Editing an antibody Fv against a DUF951 domain-containing protein

Target, from the Terrabacteria group: MYVEIHLGDIVRLRKPHPCGSYEWEVVRLGTDVGLVCQTCGRRVMLPRGVFNKRLKTIIKSAADTDNPADTADE

Starting Fv: VH: QVQLVQSGAEVKKTGSSVKVSCKASGYNFNIHAMHWVRQAPGQALEWMGHFLVKLNIAKYNDKFKGRVTLTVDRSMSTAYMELSSLRSEDTAMYYCKTTIGQGEYWGQGTMVTVSS VL: DIVMTQSPDSLAVSLGERATINCKSSQSLLIPGTSASYLTWYQQKPGQPPKLLIYWADTRASGVPDRFSGSGSGTDFTLTISSLQAEDVAVYYCQNDDESSNTFGQGTKVEIK

Here is the predicted structure of the unmutated complex.
């Protein structure tokens, strides 16, 4: 199943980061996908194919907000 | 805007403890980790540990062998770093930092000076 | 631990000229399956906390001017300031930002010639 991804999207992956979190922000798109762990702040790069296989869902689309930070209610 | 404001400079004797605070504003404190990093004068940065506020879990650099304790006060949006059994080599600038999206935000630093 | 070695230790460059800083890691920082590396660059001015410039060897952080660029892969990395400005006088650090290791280079001081 193809799912379109945008910068600033918050995604859930099927496997957790070693810190225990499943949620990531997409911060770079290209041949590979750049992610920031929403819990620990670790910056991780995944090959596009690996990302596609691990993607479970888009929790929050960047198209639904004009602020990529979780503190949008400032 | 995101802001991290740290407590003031400390002068301590060897063998004592220091507790540095980092008060956060401008973001959701309850979901982003707080990292602690130090820098001895003229030296490179050294990661001390992080507190995963969302999960209420601390992780430490093993180099410190249990001398570091990280805690938070959610009601005050404040993180704390306590370093015990102080040594002269613990003299350093101590920073808190957080990562939010593509941004990285640092406190102004807290100088801790350890002397005999 | 992975040792990060910068060169030179100190660099003097005329305003508007190119500054080049090298960083070498004792082990590869290549991210498996990608062309990217876990290499980060920081700028630090006196009395200030470090400022993130570059991560993944070549990705500019938010708000960083275009004159800053990173290159290299694996073990050999370069930070380039294409046209040095007065506000770029600082110490620059490379960092191994791999999950299993987190070490910094010794720093490179950049000054106006």
């Amino acid at each position: 199943m193809y799912v379109e991804i945008h910068l600033g999207d918050i995604v859930r992956l099927r496997k957790p980061h070693p810190c225990g979190s499943y949620e990531w922000e997409v911060v770079r798109l290209g041949t590979d996908v750049g992610l920031v762990c929403q819990t620990c702040g670790r910056r991780v790069m995944l090959p596009r194919g690996v990302f596609n296989k691990r993607l479970k869902t888009i929790i929050k689309s960047a198209a639904d907000t004009d602020n990529p930070a979780d503190t949008a209610d400032e | 805007q995101v802001q991290l404001v740290q407590s003031g400079a400390e002068v301590k004797k060897t063998g004592s403890s220091v507790k540095v605070s980092c008060k956060a504003s401008g973001y959701n404190f309850n979901i982003h980790a707080m990292h602690w990093v130090r820098q001895a004068p003229g030296q490179a940065l050294e990661w001390m540990g992080h507190f995963l506020v969302k999960l209420n879990i601390a992780k430490y650099n093993d180099k410190f062998k249990g001398r570091v304790t990280l805690t938070v006060d959610r009601s005050m949006s404040t993180a704390y770093m306590e370093l015990s059994s102080l040594r002269s080599e613990d003299t350093a600038m101590y920073y808190c930092k957080t990562t939010i999206g593509q941004g990285e935000y640092w406190g102004q630093g807290t100088m801790v000076t350890v002397s005999s | 631990d992975i040792v990060m070695t910068q060169s030179p230790d100190s660099l003097a460059v005329s305003l508007g000229e190119r500054a080049t800083i090298n960083c070498k890691s004792s082990q590869s920082l290549l991210i498996p399956g990608t062309s990217a590396s876990y290499l980060t660059w920081y700028q630090q001015k006196p009395g200030q906390p470090p400022k993130l410039l570059i991560y993944w060897a070549d990705t500019r952080a938010s708000g960083v001017p275009d004159r800053f660029s990173g290159s290299g892969s694996g073990t050999d990395f370069t930070l380039t300031i294409s046209s040095l400005q007065a506000e770029d006088v600082a110490v620059y650090y490379c960092q191994n930002d791999d999950e299993s290791s987190n070490t910094f280079g010794q720093g490179t001081k950049v000054e106006i010639k």

The site spans the target's strands around Glu23–Arg28, Asp32–Val36 and Gly41–Pro47, plus loops at His17–Ser21 and Gln38–Cys40. The heavy chain starts against target Thr39 and Cys40, while the light chain covers Arg42–Met45. Numbering is sequential along each chain, with no antibody numbering scheme. All structures and effects on binding here come from modelling, and none has been tested experimentally.

1. Heavy-chain p.Leu55Lys, in CDR-H2, makes no predicted difference to complex formation. Leucine packs against target Thr39, whereas lysine lies against Gly20 and forms no salt bridge. One small contact apparently substitutes for another, and leucine stays.

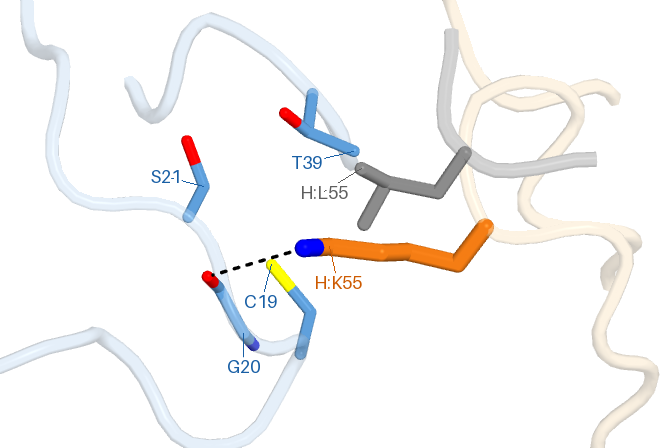
Heavy-chain p.Leu55Lys near target Cys19, Gly20, Ser21 and Thr39, with the old side chain gray, the new one orange and target residues blue. Only one of the repeated predictions is pictured each time, with dashes for its possible hydrogen bonds; only those that persist from model to model count as bonds in the text.

2. Light-chain p.Trp56Tyr, in CDR-L2, is predicted to be affinity-neutral. Tryptophan covers target Val27, Arg28, Gly34 and Arg43–Met45. Tyrosine gives up Val27 but hydrogen-bonds to the backbone of Leu35 and Val44, while light-chain Tyr38 gains a bond to the target's Met45 backbone. These bonds may offset the smaller ring. Tryptophan stays.

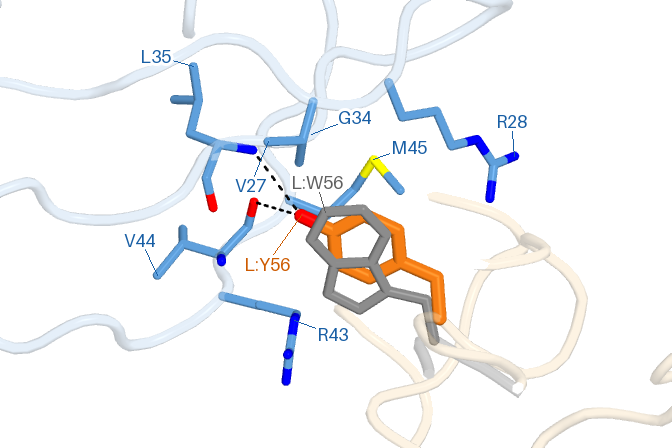
Light-chain p.Trp56Tyr with target Val27, Arg28 and Arg43–Met45.

3. The light-chain p.Ser35Asn variant, in CDR-L1, shows unchanged binding in the model. Serine only grazes target Asp32 and asparagine finds no lasting partner, so little seems to be at stake. Serine remains.

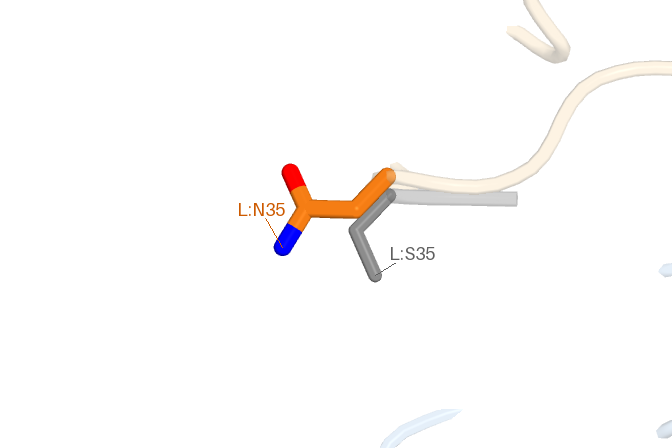
Light-chain p.Ser35Asn, with no target residue near enough to draw.

4. Heavy-chain p.Ile31Asn, in CDR-H1, seems not to matter for predicted binding. Both side chains skim target Gln38 and Thr39, and asparagine also brushes Asp73. Light-chain Asp97 loses its salt bridge to target Arg43 at no evident cost. Isoleucine is retained.

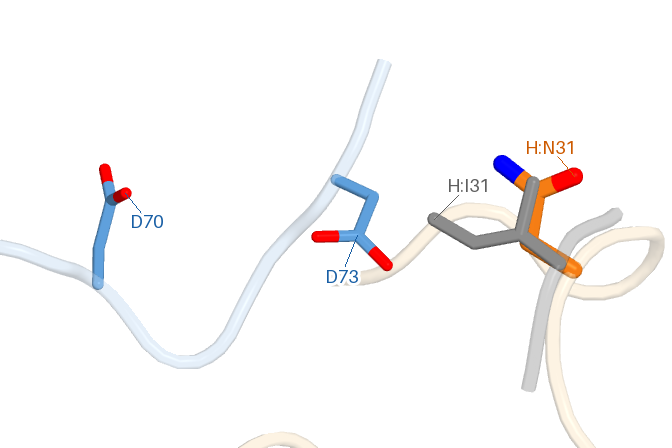
Heavy-chain p.Ile31Asn with target Asp70 and Asp73.

5. With heavy-chain p.His35Thr in CDR-H1, the binder is expected to match the running best. Histidine hydrogen-bonds to the backbone of target Cys40, while the shorter threonine makes no stable contact. The light-chain contacts from Asp97 to target Arg43 and from Glu99 to Arg42 also go. These interactions appear dispensable here, though histidine stays.

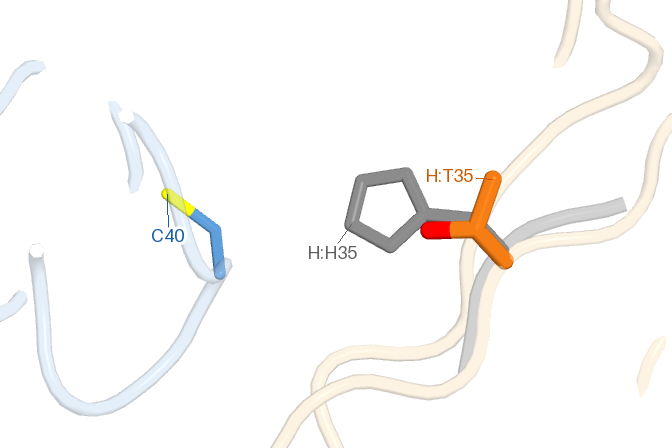
Heavy-chain p.His35Thr beside target Cys40.

6. Light-chain p.Asp97Tyr, in CDR-L3, is computed to bind more weakly than the running best. Aspartate forms salt bridges with target Arg42 and Arg43. Tyrosine keeps the backbone hydrogen bond to Arg42 and packs against it, but cannot pair with either charge, and new packing of light-chain Glu99 on target Pro18 fails to compensate. Since the Arg43 bridge was expendable earlier, losing Arg42 or both together is the likelier cause. Aspartate stays.

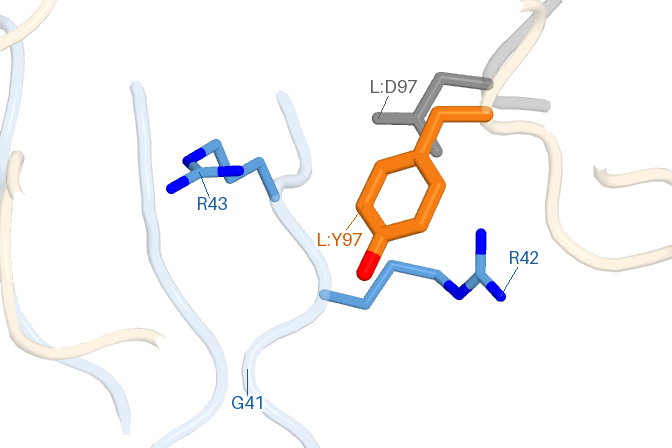
Light-chain p.Asp97Tyr with target Gly41, Arg42 and Arg43.

7. Light-chain p.Asp98Trp, next door in CDR-L3, has no predicted consequence for binding. Both residues make only glancing contact with target Arg42, so this charge seems unneeded and the large ring finds little to cover. The edit is dropped.

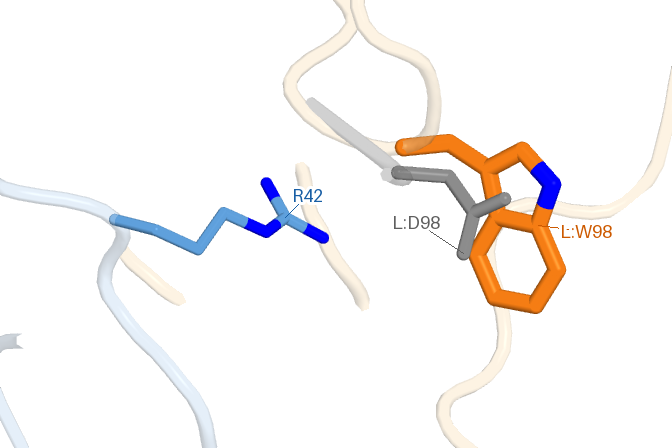
Light-chain p.Asp98Trp beside target Arg42.

8. Heavy-chain p.Ile100Leu, in CDR-H3, comes out neutral for modelled affinity. Neither isomer holds a contact with the target, which probably explains why moving the branch point does so little. Isoleucine remains.

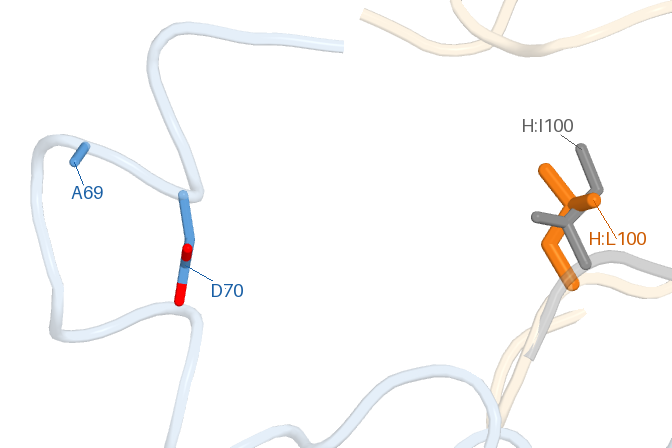
Heavy-chain p.Ile100Leu with target Ala69 and Asp70.

9. The light-chain p.Asp98Glu variant shows essentially the same predicted binding. Despite its longer reach, glutamate merely brushes target Arg42, as aspartate does. Together with round 7, this suggests a permissive position. Aspartate is kept.

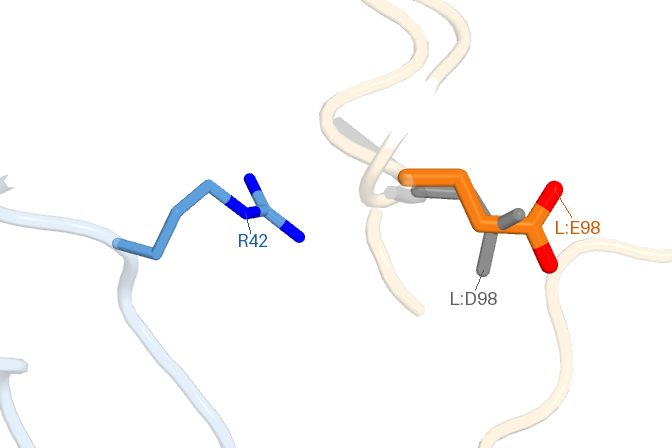
Light-chain p.Asp98Glu beside target Arg42.

10. Heavy-chain p.Ala33Gly, in CDR-H1, seems to help binding in the model. Alanine's packing on target Cys40 disappears, but the backbone-to-backbone hydrogen bond with Thr39 survives. Heavy-chain Ile31 now packs on target Gln38, and heavy-chain His32 hydrogen-bonds to that residue's backbone. Removing the methyl group plausibly lets the loops settle closer together. This becomes the running best.

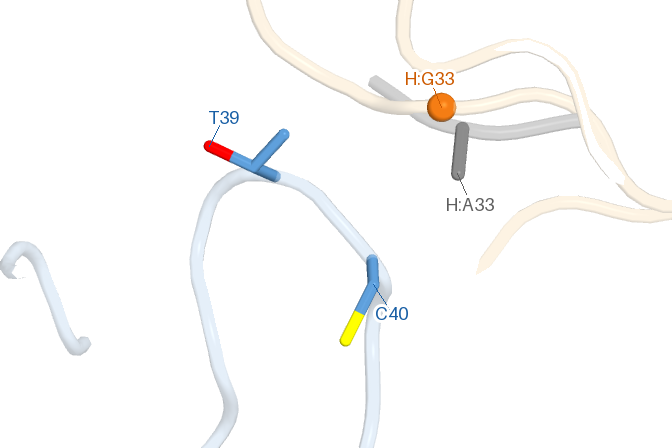
Heavy-chain p.Ala33Gly with target Thr39 and Cys40.

11. With heavy-chain p.Gly33Phe in place, the binder is predicted to underperform the running best by a wide margin. The ring packs on target Cys40, but the Thr39 backbone bond is lost, along with the new Gln38 contacts and heavy-chain Leu52's packing on Cys40. Bulk here probably props the loops apart. Glycine stays.

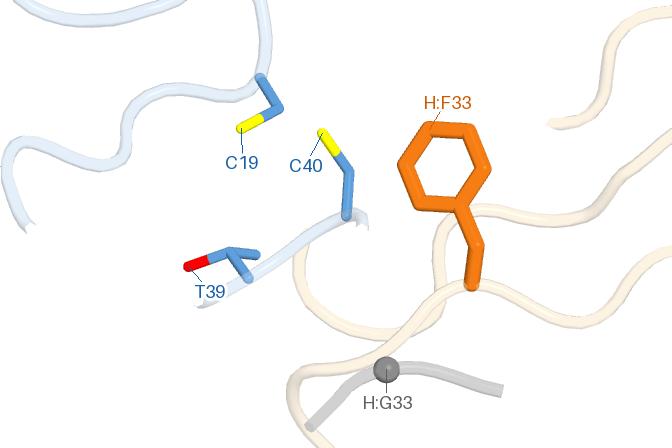
Heavy-chain p.Gly33Phe with target Cys19, Thr39 and Cys40.

12. Light-chain p.Trp56Met gives weaker computed binding than the running best. Methionine still lies on target Arg43–Met45 but lets go of Val27, Arg28 and Gly34. Given that tyrosine was tolerated, this surface seems to prefer a broad aromatic ring to a narrow, flexible chain. Tryptophan is retained.

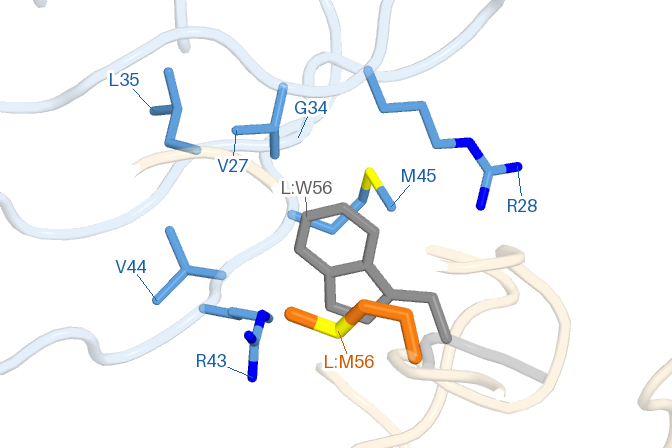
Light-chain p.Trp56Met with target Val27, Arg28, Gly34 and Arg43–Met45.

13. Light-chain p.Glu99Tyr, in CDR-L3, brings a predicted gain in complex formation. Glutamate hydrogen-bonds to target His17 and packs on Arg42, whereas tyrosine lies across His17, Pro18, Cys19 and Arg42. Light-chain Leu52 also gains packing on target Arg43 and light-chain Asn102 a hydrogen bond to Arg42, while light-chain Asp97 loses its backbone bond. The ring likely suits this partly nonpolar loop better than a carboxylate does. The edit is carried forward.

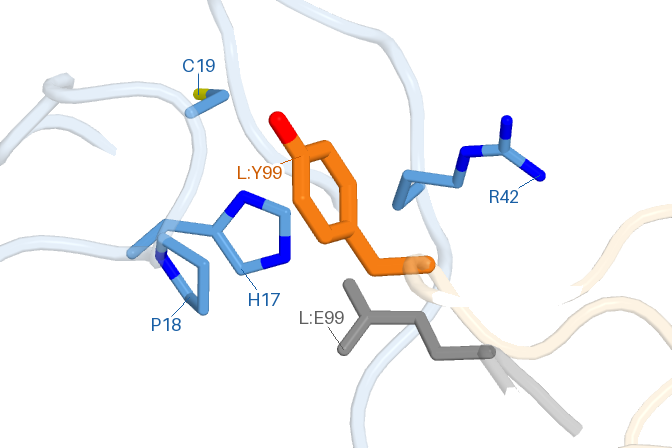
Light-chain p.Glu99Tyr with target His17, Pro18, Cys19 and Arg42.

14. Heavy-chain p.His35Phe is predicted to reduce affinity sharply. Phenylalanine replaces the hydrogen bond to target Cys40 with packing. Heavy-chain His32 gains packing on target Gln38, but light-chain Leu52, Tyr99 and Asn102 lose their contacts with target Arg43, Cys19 and Arg42, respectively. Threonine lost the same hydrogen bond harmlessly, albeit in an earlier design, so a larger, nonpolar ring disturbing the fit is the better explanation. Histidine stays.

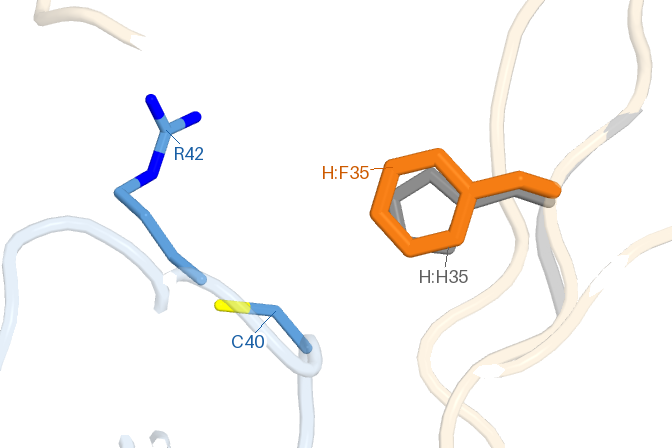
Heavy-chain p.His35Phe with target Cys40 and Arg42.

15. The heavy-chain p.Gly33Asn variant shows much poorer modelled binding. Like phenylalanine, asparagine packs on target Cys40 and forfeits the Thr39 backbone bond and the neighbouring Gln38 contacts. Heavy-chain His35 also loses its bond to Cys40. Heavy-chain His32 shifts to target Thr39 and heavy-chain Leu55 reaches Cys19, without rescuing the result. With polar and nonpolar replacements both costly, size looks like the problem. Glycine remains.

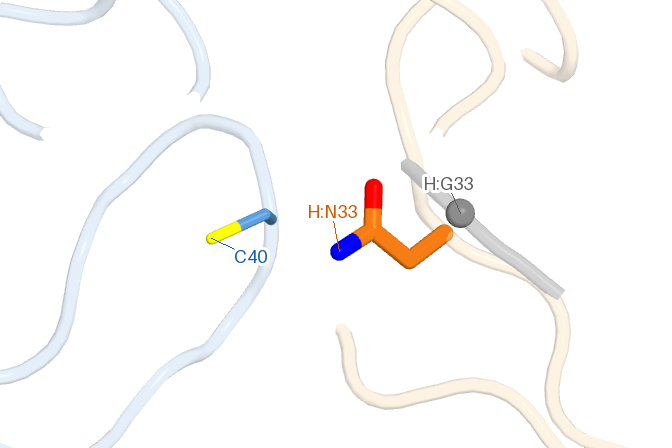
Heavy-chain p.Gly33Asn near target Cys40, with the old binder overlaid on the new pose.

16. Heavy-chain p.Leu52Asp, in CDR-H2, seems to hurt predicted binding badly. Leucine packs against target Cys19, Thr39 and Cys40, while aspartate holds only Thr39, adding a hydrogen bond there. The Gln38 contacts of heavy-chain Ile31 and His32 go too, as does heavy-chain Leu55's packing on target Gly20. A charge probably fits poorly against these nonpolar cysteine side chains. Leucine is kept.

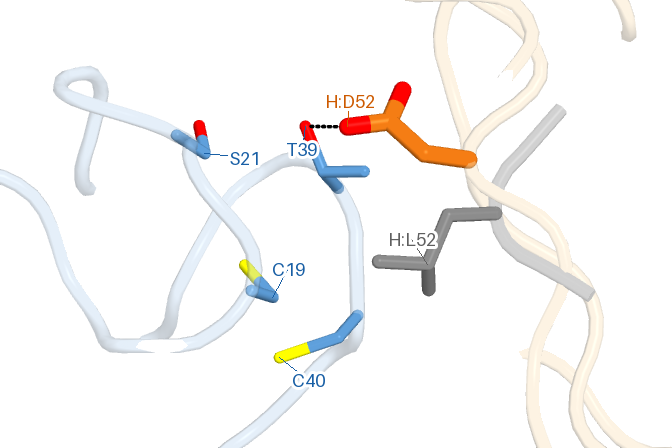
Heavy-chain p.Leu52Asp with target Cys19, Ser21, Thr39 and Cys40.

17. With light-chain p.Ser100Tyr in CDR-L3, the binder is expected to outperform the running best. Serine has no lasting contact, but tyrosine reaches target Pro18. Aromatic rings pack well against proline, which likely outweighs the lost hydrogen bond between light-chain Asn102 and target Arg42. This is the new running best.

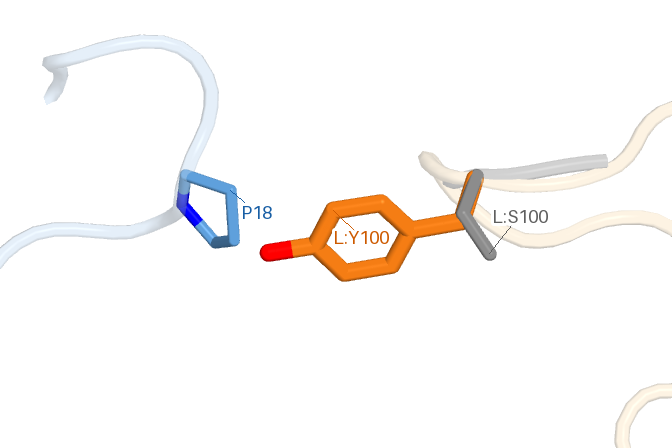
Light-chain p.Ser100Tyr beside target Pro18.

18. Light-chain p.Ser35Ala is equivalent to the running best in predicted binding. Alanine grazes target Asp32 just as serine does, and light-chain Trp56 picks up a hydrogen bond to the target's Arg43 backbone without evident benefit. The serine hydroxyl appears unimportant, and the edit is not kept.

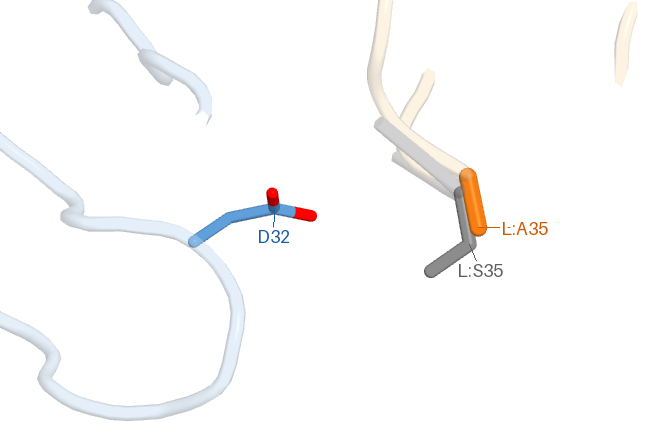
Light-chain p.Ser35Ala beside target Asp32.

The best design overall combines heavy-chain p.Ala33Gly with light-chain p.Glu99Tyr and p.Ser100Tyr. It is predicted to bind far better than the starting Fv, although confidence in its modelled interface is only moderate.

Final Fv: VH: QVQLVQSGAEVKKTGSSVKVSCKASGYNFNIHGMHWVRQAPGQALEWMGHFLVKLNIAKYNDKFKGRVTLTVDRSMSTAYMELSSLRSEDTAMYYCKTTIGQGEYWGQGTMVTVSS VL: DIVMTQSPDSLAVSLGERATINCKSSQSLLIPGTSASYLTWYQQKPGQPPKLLIYWADTRASGVPDRFSGSGSGTDFTLTISSLQAEDVAVYYCQNDDYYSNTFGQGTKVEIK

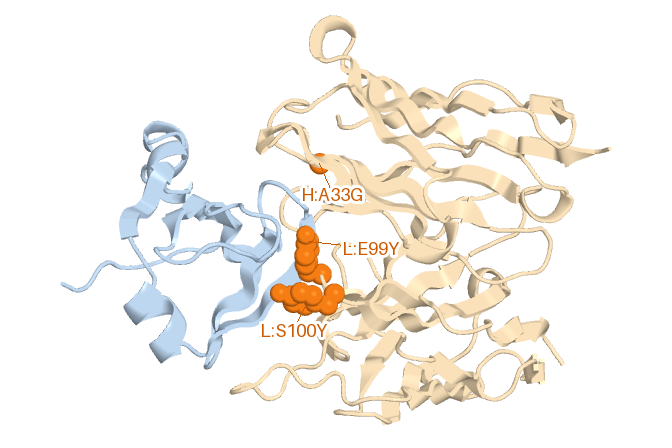
The final complex, with the target pale blue, the binder pale orange and side chains that differ from the start as orange spheres.

So what does this target want? At its Gln38–Cys40 loop, the predictions favor a close backbone fit: glycine at heavy-chain 33, hydrophobic leucine at heavy-chain 52, and histidine or the smaller threonine at heavy-chain 35. On the light chain, they favor tryptophan or tyrosine at 56 over the target's strands, aspartate at 97 facing Arg42 and Arg43, and tyrosines at 99 and 100 against the loop around Pro18. Salt bridges from heavy-chain Lys54 and Glu104 and light-chain Asp58 to target Glu23, Arg43 and Arg28, respectively, are also modelled, but no round probes their value.

Heavy-chain 31, 55 and 100 and light-chain 35 and 98 tolerate the replacements tried. The predictions argue against bulk at heavy-chain 33, phenylalanine at heavy-chain 35, an acid at heavy-chain 52, and giving up the ring at light-chain 56 or the charge at light-chain 97.